Scientist: The starting design is an antibody Fv against the RCK C-terminal domain of YE1478, a putative transport protein from Yersinia enterocolitica.

Target: KEVFDRDLLDMRIVTEEIVVKNSNAVGKRLSHLKLTDHGCFLNRVIRSQIEMPIDDNVVLNKGDVLQVSGDARRVKSVAEKIGF

Starting design: VH: EVQLVQSGAEVKKPGESLKISCKGSGYTFTNYIIGWVRQMPGKGLEWMGIIRIGLSEIRYSPSFQGQVTISADKSITTAYLQWSSLKASDTAMYYCARYSTSTSATGLDLWGQGTLVTVSS VL: DIVMTQTPLSSPVTLGQPASISCRSSQSFSNPTVLRFLSWLQQRPGQPPRLLIYELSKRASGVPDRFSGSGAGTDFTLKISRVEAEDVGVYYCMQSVLMRWTFGGGTKVEIK

A model of the two together, with the target as the first chain:
């Protein structure tokens, strides 16, 4: 049991690209996402193939791509909130 | 001319407060993360915490949560590390370093010169 | 937190000979996209650290090609093909996954 429980606790860190589509995210400032509070880290924001600054002056557009790292389950949760 | 310049050495007594600074110049300050690293005399590097300047997002190492305050002032491109009540065990060299998440350089690509803090009664 | 364990603690090396420094992580970096958060720092005597290797194997600006980084899983290596006098110092591996940094304990390279 102890060995089985430790296997279930193994970290699975992924980096995913999430396309901004959800109305809850479009039109909001980048800081609104609170990715750190969800156990995730925002690596990059890409708009029209240009790397955007990670700054609170950035307002999310539909189609922006967020590169996000974190535990696979947490990244999936964030992707559902932001994308679909 | 891209640099991080830290405030000068400090000699303090236990119980005193202290705020040390790290000024970035020659680059767009808000595009980066600034982290603080402690190096106790003769020892290795210890992460204390970071601030993502553009979002004002702060994260502390568990060992330093509640022990220090990290902040920044974007208008003067300066990050800060602050103690409300110093202990003798805070005697160390403190570095600030810039972390880049850009595709051209991911990592701690710029370091300050360090601020020596000596706390003794 | 991911623990980074370095060996050896000290590596005395004859000038012109190779040096090899090992770093072991407490958790596997099996996902290639996570390997980008593995780096190496050099701290010369009396100086701040400087970035040596980033994204596992890429040399930082101004770093000579005698330095190379490699690894997979939990095992990472920094190699210096021919040690020069200017290479004296302490070398640290580090990981920055989720911007929660941990450093190895350091390996002192010195000329014998």
């Amino acid at each position: 049991k102890e060995v089985f429980d430790r296997d279930l606790l193994d970290m699975r860190i992924v980096t995913e690209e999430i396309v901004v589509k959800n109305s809850n995210a479009v039109g909001k400032r980048l800081s609104h996402l609170k990715l750190t509070d969800h156990g995730c880290f925002l690596n990059r924001v890409i708009r029209s193939q240009i790397e955007m600054p990670i700054d609170d002056n950035v307002v999310l557009n539909k189609g922006d791509v967020l590169q996000v790292s974190g535990d696979a389950r947490r990244v999936k949760s964030v992707a559902e909130k932001i994308g679909f | 001319e891209v640099q991080l310049v830290q405030s000068g050495a400090e000699v303090k007594k236990p119980g005193e407060s202290l705020k040390i600074s790290c000024k970035g110049s020659g680059y767009t300050f808000t595009n980066y993360i600034i982290g603080w690293v402690r190096q106790m005399p003769g020892k290795g590097l210890e992460w204390m915490g970071i601030i993502r300047i553009g979002l004002s997002e702060i994260r502390y190492s568990p060992s330093f949560q509640g022990q220090v305050t990290i902040s920044a002032d974007k208008s003067i491109t300066t990050a800060y590390l602050q103690w409300s009540s110093l202990k003798a065990s805070d005697t160390a060299m403190y570095y600030c370093a810039r972390y880049s998440t850009s595709t051209s350089a991911t990592g701690l690509d710029l370091w300050g010169q360090g601020t020596l803090v000596t706390v003794s009664s | 937190d991911i623990v980074m364990t370095q060996t050896p603690l000290s590596s005395p090396v004859t000038l012109g000979q190779p040096a090899s420094i090992s770093c072991r992580s407490s958790q596997s970096f099996s996902n290639p996209t996570v390997l980008r958060f593995l780096s190496w720092l050099q701290q010369r005597p009396g100086q701040p650290p400087r970035l040596l290797i980033y994204e596992l194997s890429k040399r930082a600006s101004g770093v000579p090609d005698r330095f190379s980084g490699s690894g997979a899983g939990t095992d990472f290596t920094l190699k210096i093909s021919r040690v020069e006098a200017e290479d004296v110092g302490v070398y640290y591996c580090m990981q920055s996954v989720l911007m929660r940094w941990t450093f190895g304990g350091g390996t002192k390279v010195e000329i014998k």

How does it sit?

Colleague: Every structure and outcome here comes from computation, with no measurement behind it. HC and LC mark the binder's heavy and light chains, each numbered sequentially; unprefixed residues are the target's.

HC I33, HC R52, HC T101 and LC M99 gather around F41, on a target strand. CDR-H2 meets the loop from I54 to D56, CDR-H3 reaches N43 and R44, and the light chain covers M11, I13, T15 and S69.

Scientist: What does HC T30Y do in CDR-H1?

Colleague: The calculation disfavors it. Threonine hydrogen-bonds to D55, whereas tyrosine only rests against it. HC K74 gains a salt bridge to D55, but that apparently cannot offset the lost bond and HC T101 leaving F41.

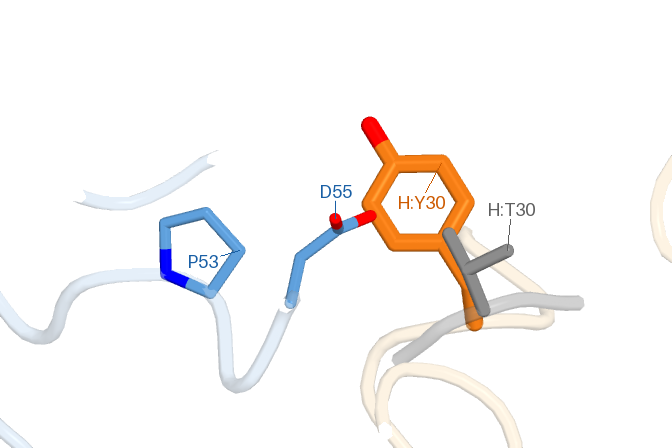
HC T30Y beside P53 and D55, with the old side chain gray, the new one orange and target residues blue. Here and below, any dashes link polar atoms that lie close in one sampled model; some don't hold up in repeat predictions, and the text doesn't count them.

Scientist: And HC R52M + HC R59Y + LC F37V?

Colleague: This variant is disfavored, and the pose changes. HC R52 lies against F41 and I54 and bonds to the L42 backbone; methionine cannot donate that bond and sits by D37. HC Y59 bonds to R74, and LC V37 meets F41. Losing the arginine anchor may drive the shift, though no swap is isolated.

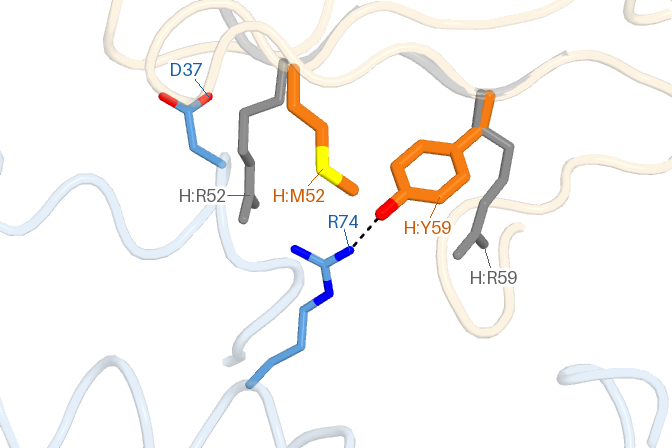
HC R52M + HC R59Y with D37 and R74, the old binder overlaid on the new pose.

Scientist: What about LC V97H in CDR-L3?

Colleague: It is disfavored too. Histidine presses against I13, which valine only grazes, while HC T101 moves from F41 to N43. These contacts offer no clear explanation.

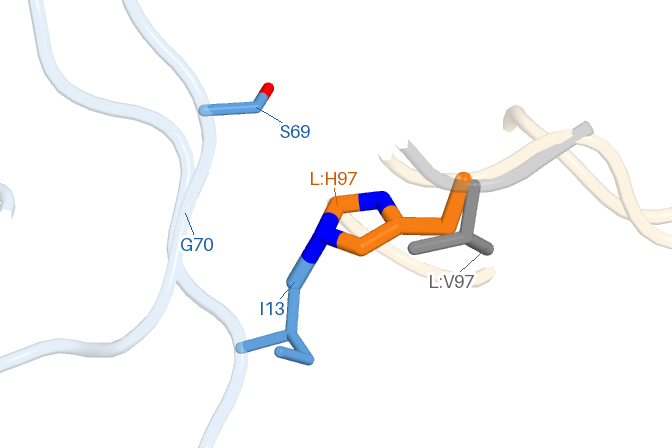
LC V97H near I13, S69 and G70.

Scientist: How does HC N31H + HC T103S + HC L108V fare?

Colleague: The calculation favors it, making it the best design so far. Histidine settles against P53, which asparagine hardly reaches. HC S103 keeps the contact with R44 and adds backbone and side-chain hydrogen bonds to E51, while the HC S102 backbone bonds to R44. The smaller serine may let CDR-H3 fit closer, though credit belongs to the set. HC position 108 has no lasting target contact either way.

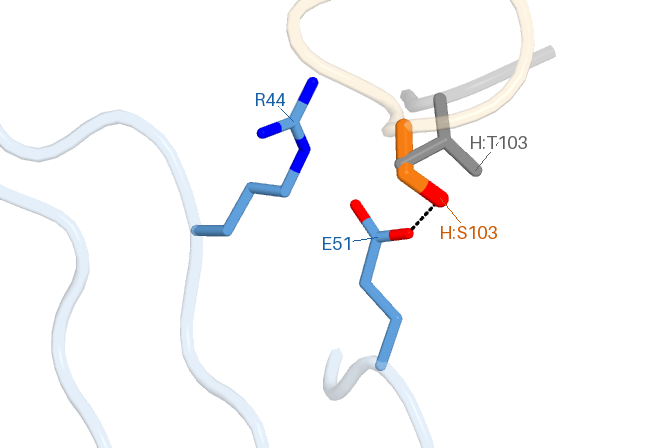
HC T103S with R44 and E51.

Scientist: From there, HC H31N + HC I33P?

Colleague: That pair is disfavored. Asparagine still meets P53, but proline gives up isoleucine's contact with F41, and CDR-H3 loses backbone bonds to R44. Proline's rigid backbone may disturb the neighboring loops.

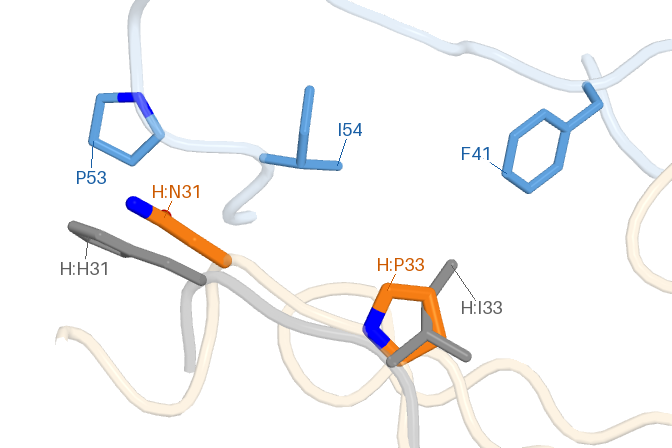
HC H31N + HC I33P near F41, P53 and I54.

Scientist: What happens with HC E57L + LC Q27S?

Colleague: The calculation slightly disfavors it. Leucine cannot keep glutamate's hydrogen bond to the helix residue T36, although HC R59 supplies one. Serine meets M11 as glutamine does. Packing lost elsewhere, including HC L55 against D56, may contribute.

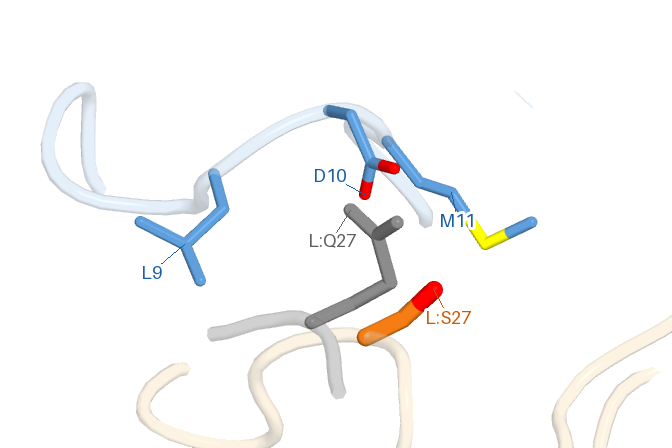
LC Q27S beside L9, D10 and M11.

Scientist: And LC S30D + LC T33S, both in CDR-L1?

Colleague: They are slightly favored and carried forward. Aspartate loses serine's faint contact with R12, and LC S33 brushes T15 much as threonine does. No contact is gained, so the reason is unclear.

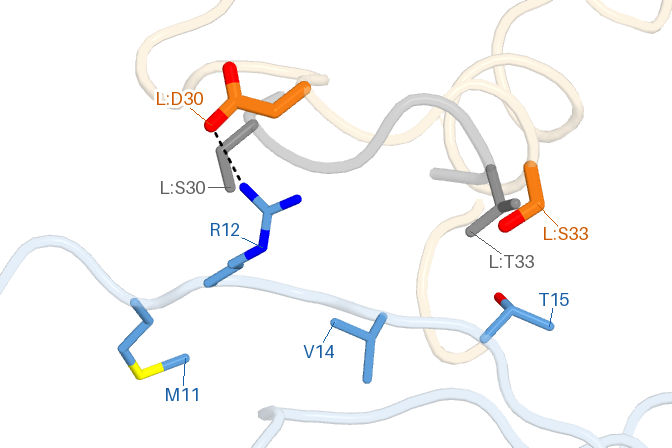
LC S30D + LC T33S near M11, R12, V14 and T15.

Scientist: What of HC H31N + LC R36T?

Colleague: The calculation is essentially indifferent, so neither is kept. Asparagine, like histidine, lies against P53. Threonine makes no stable target contact but removes a positive charge near R44. That relief could be masked by the other swap, or both effects could be small.

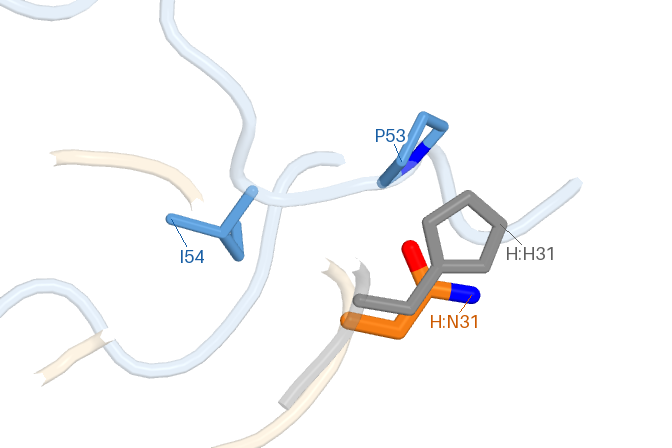
HC H31N beside P53 and I54.

Scientist: How about HC H31L + HC T101Y?

Colleague: This combination is disfavored. Leucine keeps the P53 contact. HC T101 touches F41, bonds to the N43 backbone and uses its own backbone to bond to R44; tyrosine instead bonds to the N43 and S69 side chains. HC S103 also lets go of R44 and E51, suggesting that the large ring displaces CDR-H3.

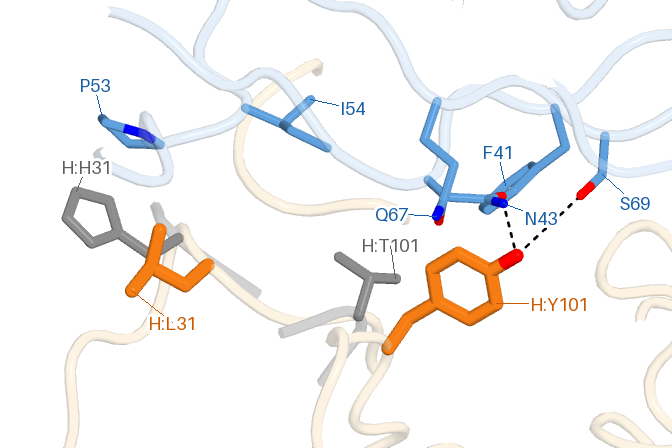
HC H31L + HC T101Y with F41, N43, P53 and S69.

Scientist: And HC T30K + HC T101E?

Colleague: The calculation disfavors these as well. Lysine replaces the hydrogen bond to D55 with a salt bridge, a reasonable charge match. Glutamate, however, trades threonine's backbone-mediated bonds for the N43 side chain, and HC S103 loses its backbone bond to E51. As with tyrosine, a longer residue may fit poorly here.

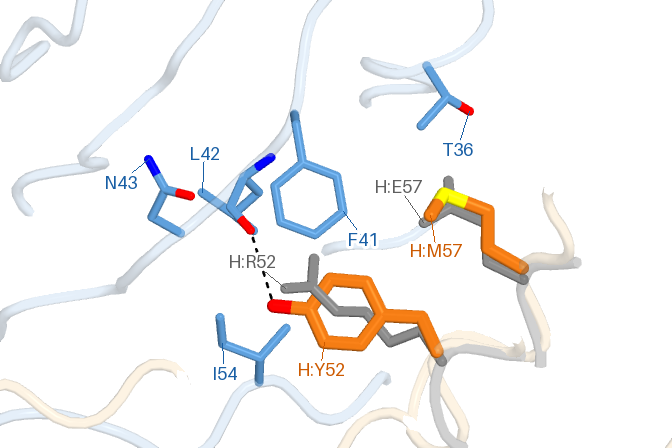
HC R52Y + HC E57M with T36, F41, L42, N43 and I54.

Scientist: That leaves HC R52Y + HC E57M + HC R59L undiscussed, a variant that comes just before that pair, from the same design. How does it fare?

Colleague: It is disfavored. Tyrosine preserves arginine's contacts with F41, I54 and the L42 backbone. Methionine and leucine both lie against T36, but glutamate's hydrogen bond is gone, and HC S103 leaves R44. The added hydrophobic surface seems not to compensate.

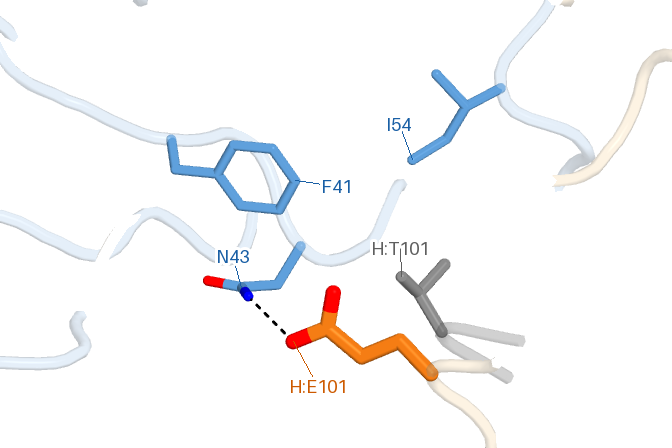
HC T101E near F41, N43 and I54.

Scientist: What does HC I33Q do alone?

Colleague: It is favored and joins the best design so far. Isoleucine's contact with F41 disappears, and glutamine has no stable target partner. Around it, HC R59 takes over from HC R52 on F41, HC T101 shifts from F41 to N43, and HC S102 bonds to E51. The benefit is probably indirect, through how the neighbors settle.

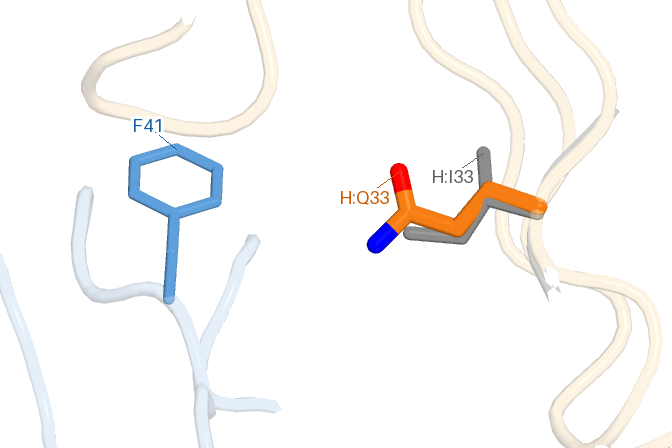
HC I33Q beside F41.

Scientist: Then HC S103R + LC R36L?

Colleague: The calculation slightly disfavors the pair. Arginine reaches I46 and keeps the backbone bond to E51, but loses serine's side-chain bond and puts a positive charge beside R44. Leucine removes such a charge, along with a bond to Q67. One repulsion may simply replace another.

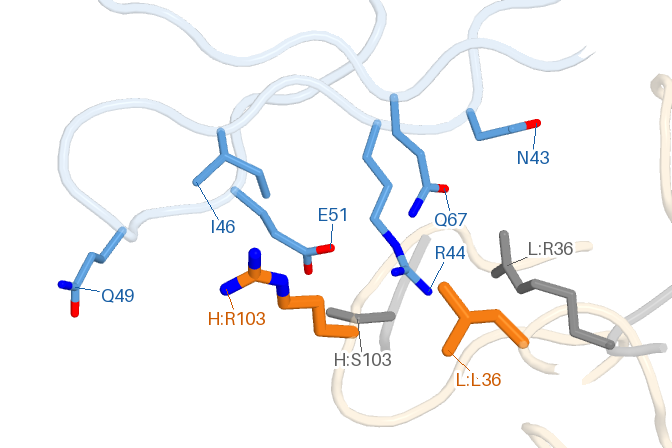
HC S103R + LC R36L with R44, I46, E51 and Q67.

Scientist: And HC H31N + HC S103R?

Colleague: That variant is strongly disfavored. Asparagine only skims P53, HC T30 loses its bond to D55, and serine's side-chain bond to E51 goes again. With LC R36 still present, the new arginine may crowd too much positive charge around R44, although the swaps' effects cannot be separated.

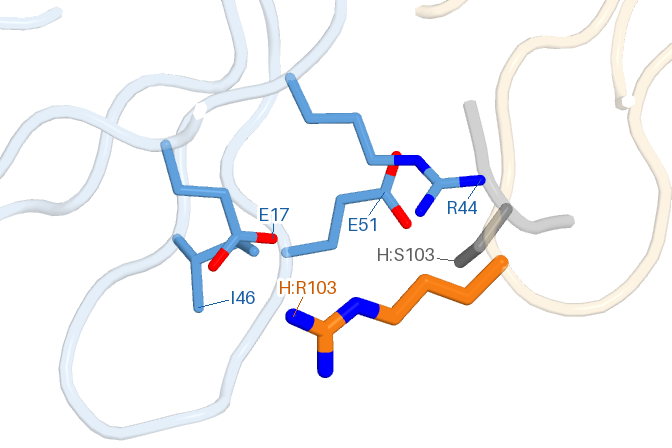
HC S103R near E17, R44, I46 and E51.

Scientist: What about HC A105L + LC R36T?

Colleague: The calculation favors it, and both swaps stay. Neither new residue holds a target contact, nor does the old alanine. Removing LC R36 sacrifices the Q67 bond but clears a like charge from R44, which regains contact with HC S102 and HC S103. Charge relief is plausible, but LC R36T also appears in a neutral pair, so the leucine or the context may matter.

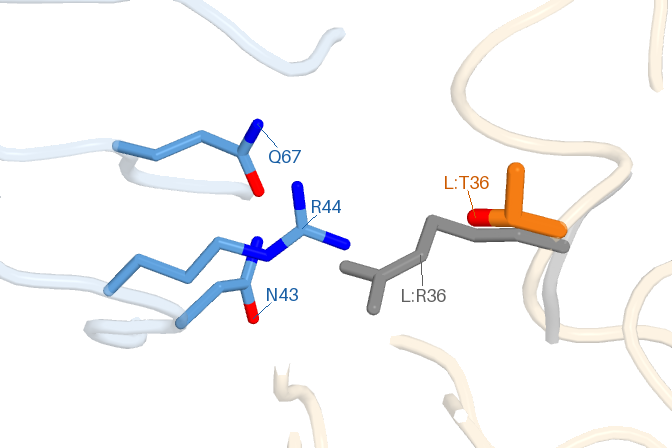
LC R36T with N43, R44 and Q67.

Scientist: Which design is best overall?

Colleague: This last one, strongly favored over the start and with a confidently predicted interface. It carries HC N31H + HC I33Q + HC T103S + HC A105L + HC L108V + LC S30D + LC T33S + LC R36T.

Final design: VH: EVQLVQSGAEVKKPGESLKISCKGSGYTFTHYQIGWVRQMPGKGLEWMGIIRIGLSEIRYSPSFQGQVTISADKSITTAYLQWSSLKASDTAMYYCARYSTSSSLTGVDLWGQGTLVTVSS VL: DIVMTQTPLSSPVTLGQPASISCRSSQSFDNPSVLTFLSWLQQRPGQPPRLLIYELSKRASGVPDRFSGSGAGTDFTLKISRVEAEDVGVYYCMQSVLMRWTFGGGTKVEIK

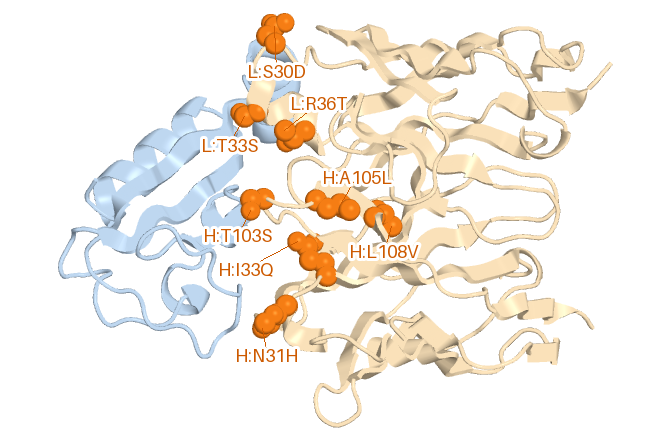
The final complex, with the target pale blue, the binder pale orange and side chains changed from the start as orange spheres.

Scientist: So what does this target want from a binder?

Colleague: The predictions favor small hydroxyl-bearing residues at HC positions 101 to 103, hydrogen-bonding along N43, R44 and E51. Nearby they favor HC T30 bonding to D55, the HC H31 ring on P53, and glutamine over isoleucine at HC position 33. CDR-H2 retains polar anchors, HC R52 to the L42 backbone and HC E57 to T36, with HC G54 and HC L55 against the D56 loop. Hydrophobic LC V34, LC V97, LC L98 and LC M99 cover the surface around I13 and F41.

The calculations suggest avoiding positive charge near R44, long side chains at HC position 101, proline at HC position 33, and rings at HC position 30 or LC position 97. Only the ring warnings come from single swaps; the others are inferred from combinations.